# Editing a minibinder against NUDT14

The target is uridine diphosphate glucose pyrophosphatase NUDT14 from Polyphaga.

Target sequence: MNNITNIVMKPLEKSIYLKPYTMHFTQNGAKRTWDLLSIHDSVAILLFNISRNVLIMVKQFRPAVYLGTINPEDRKMDSQIDTKKYPPENGITIEFCAGIVDKKLSLAEIAKEEILEECGYDVPLSSLQFIGSYRSGVGTSASVQTAYYCEITDEMKVTEGGGTEEELIEVIEMTVADVKKYVTQQDIVQSPPSFLFGIYWFLLNKGPSLKL

Starting binder: SNNMSREDALDMLFMLMQMLDDVESRMARRGGSGDDDDDDDYSAADAAADQQEMRQIFQMMPALLEQVQ

Predicted starting complex, target first:
Amino acid sequence: MNNITNIVMKPLEKSIYLKPYTMHFTQNGAKRTWDLLSIHDSVAILLFNISRNVLIMVKQFRPAVYLGTINPEDRKMDSQIDTKKYPPENGITIEFCAGIVDKKLSLAEIAKEEILEECGYDVPLSSLQFIGSYRSGVGTSASVQTAYYCEITDEMKVTEGGGTEEELIEVIEMTVADVKKYVTQQDIVQSPPSFLFGIYWFLLNKGPSLKL
Amino acid sequence: SNNMSREDALDMLFMLMQMLDDVESRMARRGGSGDDDDDDDYSAADAAADQQEMRQIFQMMPALLEQVQ
């Protein structure tokens, strides 16, 4: 993650992951248009290791987050971004274990696969607790994310994780106190709103019983 | 008061997440590019107002922890 170099912005020519559309419709007699992106639904899993009372998270470089930290005049097409002025670390997020819904498996089965691939834990399907489903990015994609809670133990860890060969994910552990400090900080939290929802969901539902 | 049920706090938390998603969507669509759509450009004042709304929502989330029970 900390060896990211030769960053160049290029116009999007063709993408199999981002499918842009424009919707044309009439609303109350007025013609309207709205640009959209069609993207996959996803699952996210809040993992709590009860052996050591730590939350299992992932760090990864998110190019979109990195781009958001760069002044427009410093990110011209076909020029390298000055990584001394804009360290790639600015694009590193803390997120839950997550994956896209792109297989003919149940959402829980996809979640189980992602927990193993990204975090290295082999969990029973019965250990996944449904939190909720919600739309994300309602102005553009409105993809559905489904969130699970899963308690894990050290005995369930069978690999180091880190994702598939094309994913560069760092598995991290955070105490409940550290994650509470992280989400209540004054500066921009480098995590999506669903992460904040999941952490506060956890603190409200599990905090009292943990007596931390 | 500090007498909010856990169920009410979770409902409010879910609503706050949806409000954050709406603010984020509004900010993404209102980024000025100089097009001739006759819409108001996304001004510095608009950006400040949206950021303040985001900060208010961020402050409400931890407040739910103190309101429960």
């Amino acid at each position: 993650m900390n060896n990211i170099t030769n960053i160049v912005m290029k116009p999007l020519e063709k993408s199999i992951y981002l499918k842009p559309y424009t919707m044309h419709f009439t609303q109350n007699g007025a013609k309207r248009t709205w640009d959209l992106l069609s993207i996959h639904d996803s699952v996210a899993i809040l993992l709590f290791n009860i052996s050591r009372n730590v939350l299992i998270m992932v760090k990864q470089f998110r190019p979109a987050v990195y781009l958001g930290t760069i002044n427009p005049e410093d990110r011209k097409m076909d020029s390298q971004i000055d990584t001394k002025k804009y360290p790639p670390e600015n694009g590193i997020t803390i997120e839950f274990c997550a994956g896209i819904v792109d297989k003919k498996l149940s959402l829980a089965e996809i979640a189980k696969e992602e927990i193993l691939e990204e975090c290295g834990y082999d969990v029973p399907l019965s250990s996944l607790q449904f939190i909720g489903s919600y739309r994300s990015g309602v102005g553009t994609s409105a993809s559905v994310q489904t969130a699970y809670y899963c308690e894990i133990t050290d005995e369930m860890k069978v690999t180091e994780g880190g994702g598939t060969e094309e994913e560069l994910i760092e598995v991290i552990e955070m105490t409940v106190a550290d994650v509470k400090k992280y989400v209540t900080q004054q500066d921009i939290v480098q995590s999506p709103p669903s992460f904040l929802f999941g952490i506060y969901w956890f603190l409200l539902n599990k905090g009292p019983s943990l007596k931390l | 008061s500090n007498n909010m049920s856990r169920e009410d706090a979770l409902d409010m938390l879910f609503m706050l997440m949806q409000m954050l998603d709406d603010v984020e969507s509004r900010m993404a669509r209102r980024g000025g590019s100089g097009d001739d759509d006759d819409d108001d450009d996304y001004s510095a004042a608009d950006a400040a107002a949206d950021q303040q709304e985001m900060r208010q929502i961020f402050q409400m989330m931890p407040a739910l922890l103190e309101q429960v029970q």

All structures and binding effects here come from computation, not measurement.

## Round 1: A9->F + M17->F + S25->N

Problem: True or false: these first-helix replacements are predicted to weaken binding.

Solution: True, and the variant has no reliable docked position. In the starting binder, A9 touches target L204, S25 grazes a loop, and M17 nestles among target Y134, P193, S194 and F197. Rigid rings may crowd the sites that alanine and flexible methionine fit. The start remains the working design.

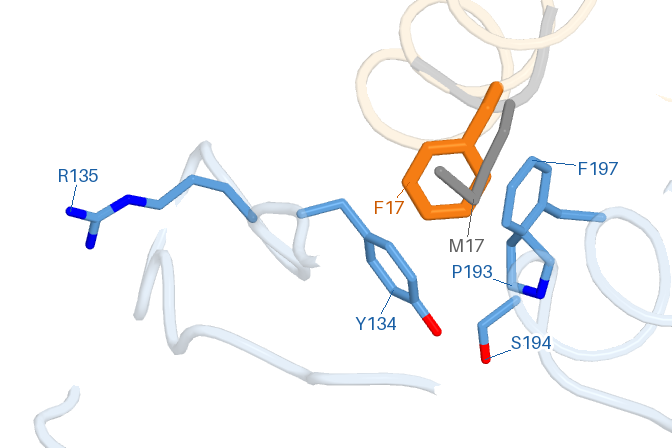
M17->F near target Y134, P193 and F197, with the old side chain gray, the new one orange and target residues blue. These views use one predicted model apiece and draw its polar contacts as dashes; the text counts only contacts that most of the models share.

## Round 2: L10->Y + S25->D

Problem: Is this pair predicted to improve on the working design?

Solution: No, it is a step backward. Binder L10 lies against target W201 and L204, but the variant cannot be placed confidently, leaving the loss unexplained. Neither replacement is kept.

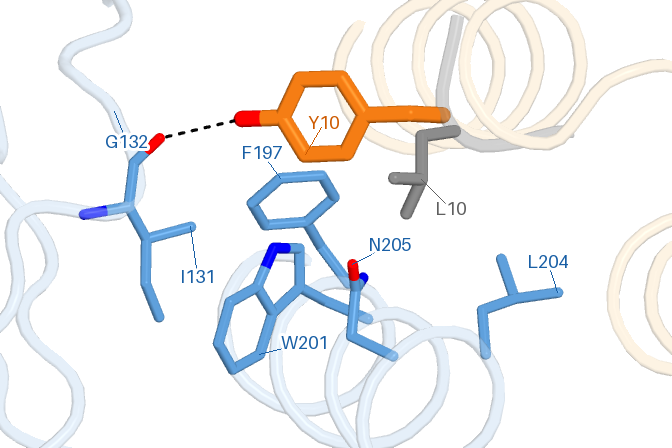
L10->Y near target I131, F197 and W201.

## Round 3: R6->K + M61->Q

Problem: Is the binder expected to be worse after these replacements?

Solution: Yes, and its placement is uncertain. Binder R6 only brushes the target, whereas M61, on the second helix, covers target L196 and Y200. Polar glutamine probably suits that greasy patch poorly. Both are dropped.

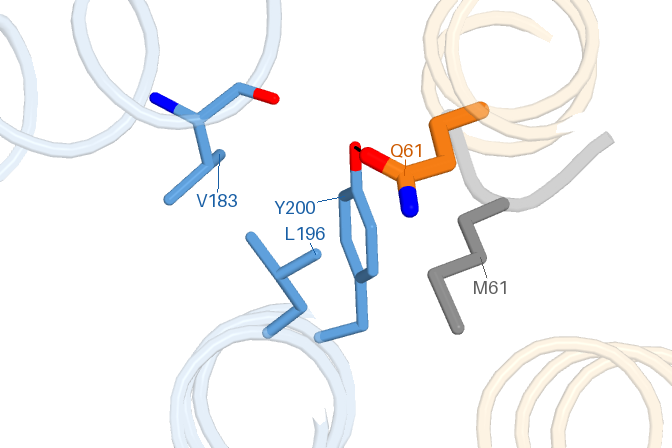
M61->Q near target L196 and Y200.

## Round 4: F58->Q + M61->F

Problem: True or false: this second-helix pair would cost some predicted binding.

Solution: False; predicted binding rises greatly. Binder F58 touches target L196 alone, while Q58 also reaches I188 and V189 and hydrogen-bonds to the V189 backbone. Binder F61 keeps methionine's partners, target L196 and Y200, now offering them a flat nonpolar face. Either replacement or both may be responsible. This becomes the working design.

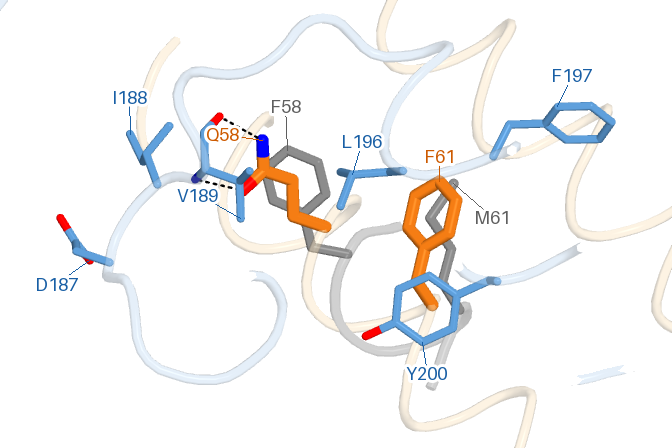
F58->Q + M61->F near target I188, V189, L196 and Y200.

## Round 5: L13->D + F14->N + R55->A

Problem: Do these replacements improve predicted binding?

Solution: No, it falls sharply, with no dependable complex. Binder L13 and F14 together cover target Y134, F197, Y200 and L204, and R55 forms a salt bridge with target D187. Putting polar groups against that nonpolar surface is probably costly, and alanine cannot form the bridge. All are discarded.

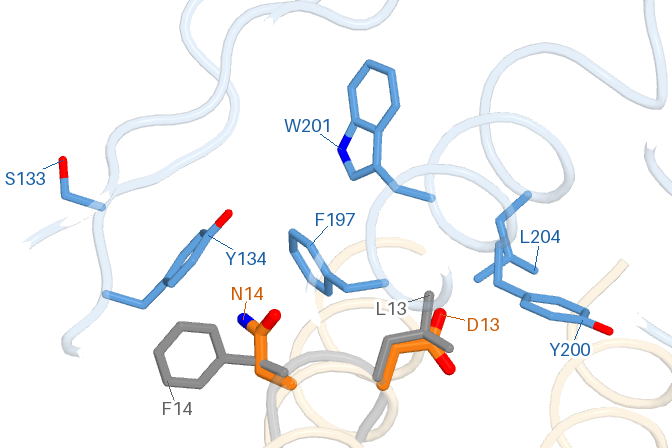
L13->D + F14->N, overlaid on the earlier pose, near target Y134, F197 and Y200.

## Round 6: F14->M + S25->D + A47->K

Problem: Does this trio make a worse binder in the predictions?

Solution: No, a better one. Binder M14 preserves phenylalanine's packing on target Y134 and F197. Where S25 hardly touches, D25 hydrogen-bonds to the backbone of target G139. Binder A47 has no lasting contact, but the longer K47 reaches target T69 and bonds to the G68 backbone. These additions may outweigh a few contacts lost elsewhere. All three carry forward.

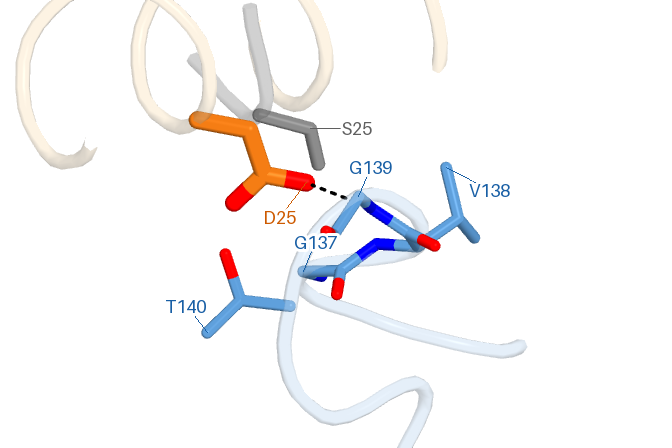
S25->D beside the target loop from G137 to T140.

## Round 7: D25->N + Q58->N

Problem: True or false: these replacements would reduce predicted binding.

Solution: True, by a lot. Binder N25 loses the hydrogen bond to target G139, and N58, one carbon shorter than glutamine, loses those to the D187 and V189 backbones. Both now just skim the surface, suggesting that charge and reach matter even between similar residues. The working design stands.

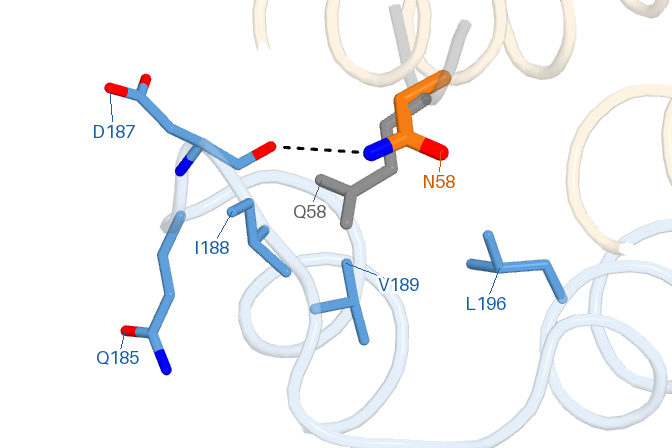
Q58->N near target D187, I188 and V189.

## Round 8: L20->K + G31->A + D37->R

Problem: Is this variant a predicted improvement?

Solution: No, it is a large setback, with no trustworthy pose. Binder L20 rests on target P193. In the binder's loop, the G31 backbone bonds to target R75, and D37 pairs with target K76. Lysine adds charge at a nonpolar contact, and arginine could repel K76. None is retained.

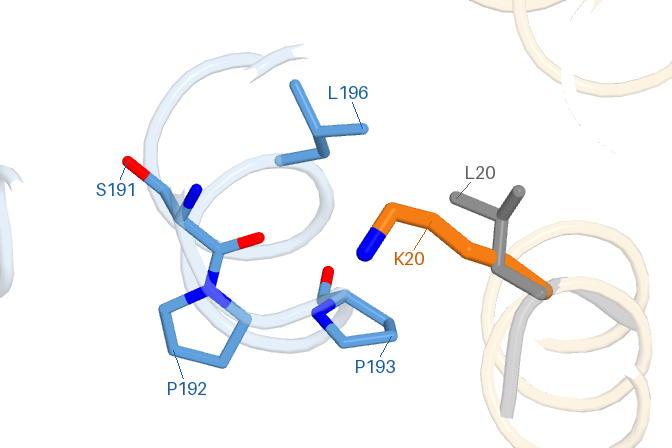
L20->K, overlaid on the earlier pose, near target P192 and P193.

## Round 9: M14->S + Q59->S + P62->W

Problem: Is binding expected to be worse after these replacements?

Solution: Yes, much worse. Binder S14 gives up target Y134 and scarcely reaches F197, while S59 loses a hydrogen bond to the target Q185 backbone. Binder W62 adds target K180 and T184 to proline's contact with Y200, apparently without making up the difference. The set is rejected.

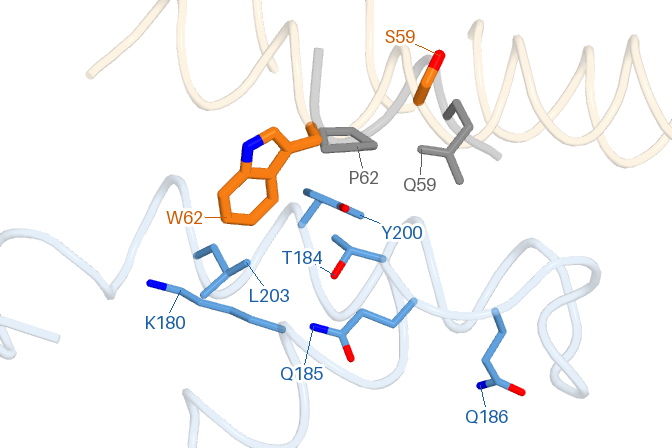
P62->W + Q59->S near target K180, T184, Q185 and Y200.

## Round 10: D22->L + Q59->M + F61->H

Problem: True or false: predicted binding would suffer from this trio.

Solution: True, heavily, and no convincing pose emerges. Binder D22 is marginal to the interface, but methionine cannot make Q59's bond to target Q185. Histidine at binder position 61 is more polar than phenylalanine and may cover target L196 and Y200 less well. Nothing carries forward.

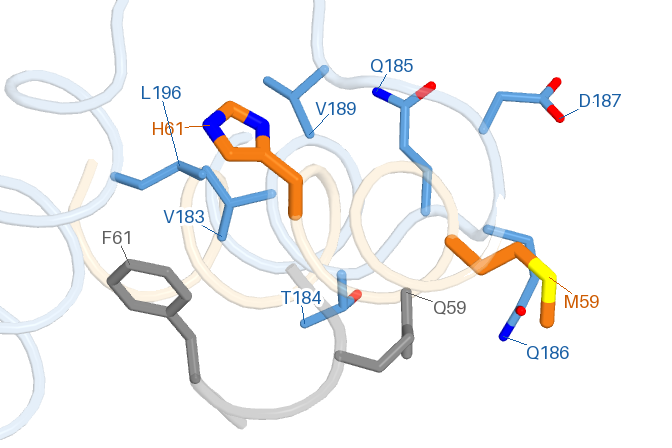
F61->H + Q59->M, overlaid on the earlier pose, near target Q185 and L196.

## Round 11: F61->W + L65->V

Problem: Does this pair improve on the working design's predicted binding?

Solution: No, it falls far short. Binder W61 adds target F197 to its partners, but shortening L65 to valine gives up target L203 and L204, leaving only Y200. Lost coverage, an oversized ring or valine's poorer fit in helices could each contribute. Both are dropped.

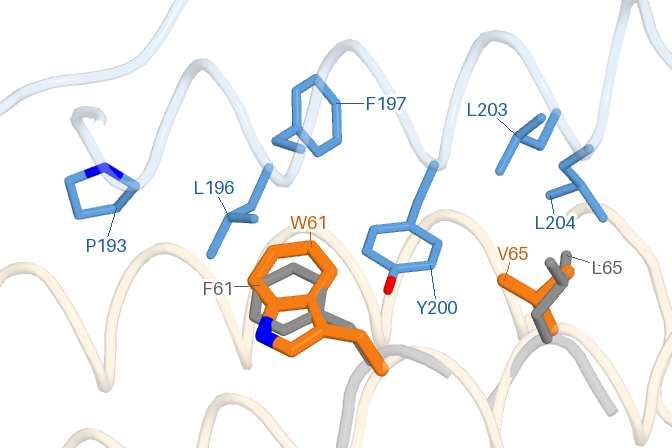
F61->W + L65->V near target L196, F197, Y200 and L204.

## Round 12: E24->Q + G32->A + Q51->M

Problem: Is this variant modelled as a worse binder?

Solution: No, about the same. Binder position 24 still touches target P193, position 51 still touches I188, and loop position 32 stays clear. These sites seem tolerant, and the working design is unchanged.

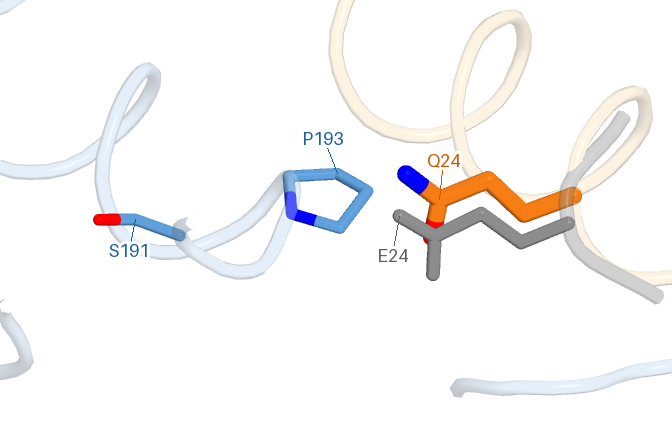
E24->Q near target S191 and P193.

## Round 13: E24->F + R29->N + D37->Q

Problem: True or false: these replacements would give up some predicted binding.

Solution: True. Binder F24 keeps the contact with target P193, but N29 barely reaches target W34, where the long arginine packs. Neutral Q37 loses the salt bridge to target K76. Those losses plausibly explain the decline, and the set is discarded.

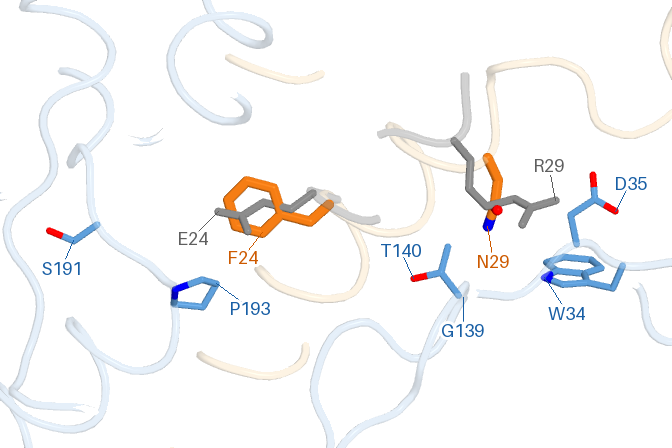
R29->N + E24->F near target W34, T140 and P193.

## Round 14: L13->A + E24->D + L65->Y

Problem: Is this trio expected to be an improvement?

Solution: No, it is roughly equal. Binder A13 keeps target F197 but loses Y200, D24 retreats from P193, and Y65 retains all of leucine's partners. Binder D21 also loses its hydrogen bonds to target S136 and G137, while R6 and L10 gain contacts, perhaps compensating. The working design stays.

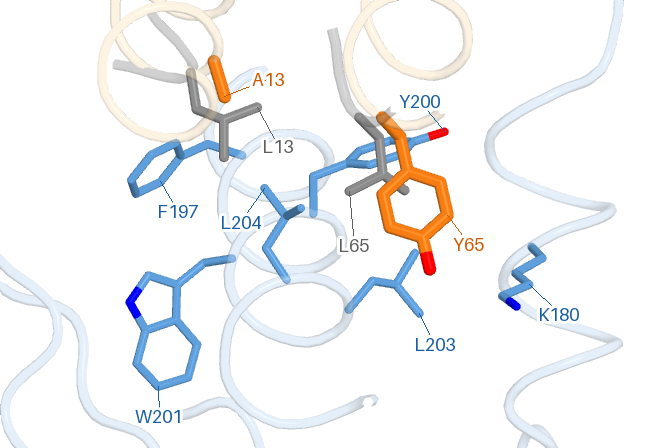
L65->Y + L13->A near target F197, Y200, L203 and L204.

## Round 15: L10->Y + Q51->D + M60->Q

Problem: Do these replacements leave the binder predicted to be worse?

Solution: No, better. Binder L10 by now only grazes target F197 and W201. Tyrosine packs on both and on I131, also hydrogen-bonding to the I131 backbone. Binder D51 keeps its contact with target I188, and position 60 stays off the interface. Y10 is the likeliest contributor, though it is not tested alone. Both it and D25 appear in round 2's losing variant, so context seems to matter. All three replacements are kept.

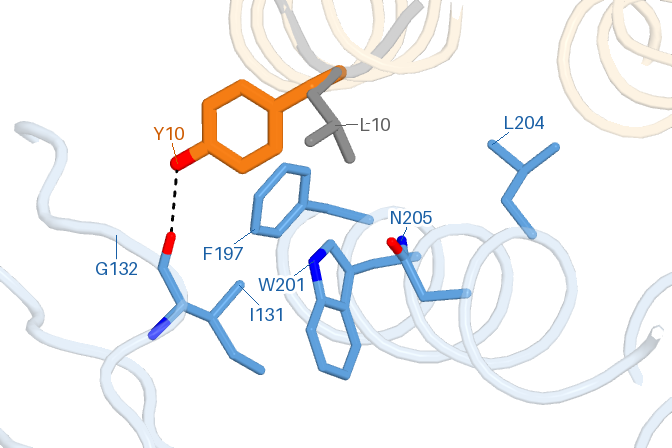
L10->Y near target I131, F197 and W201.

## The resulting design

The best design combines rounds 4, 6 and 15. It has a confidently modelled interface and is predicted to bind far better than the start.

Final binder: SNNMSREDAYDMLMMLMQMLDDVEDRMARRGGSGDDDDDDDYSAADKAADDQEMRQIQQQFPALLEQVQ

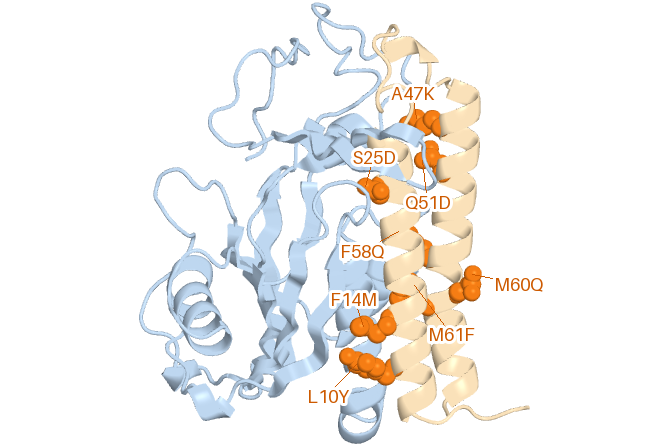
The final complex, with the target pale blue, the binder pale orange and side chains that differ from the start as orange spheres.

## What this target wants

The predictions favor nonpolar coverage of target Y134, P193, L196, F197, Y200, W201 and L204. The binder supplies it through tyrosine at 10, methionines at 14 and 17, phenylalanine at 61, and leucines at 13, 20 and 65. Alanine at 13 with tyrosine at 65 also appears tolerated.

Around that core, they favor polar side chains that reach the target's backbone, notably binder D21 and D25 at the G137 to G139 loop, and Q58 at V189. Binder R29 and K47 extend the packing, R55 pairs with target D187, and an acidic loop residue, D40 in the final model, meets target K76.

Since replacements come in groups, the cautions are inferences. The predictions disfavor strongly polar residues at binder positions 13, 14, 20 and 61, shortened side chains at 29, 58 and 65, and removing negative charge near target K76.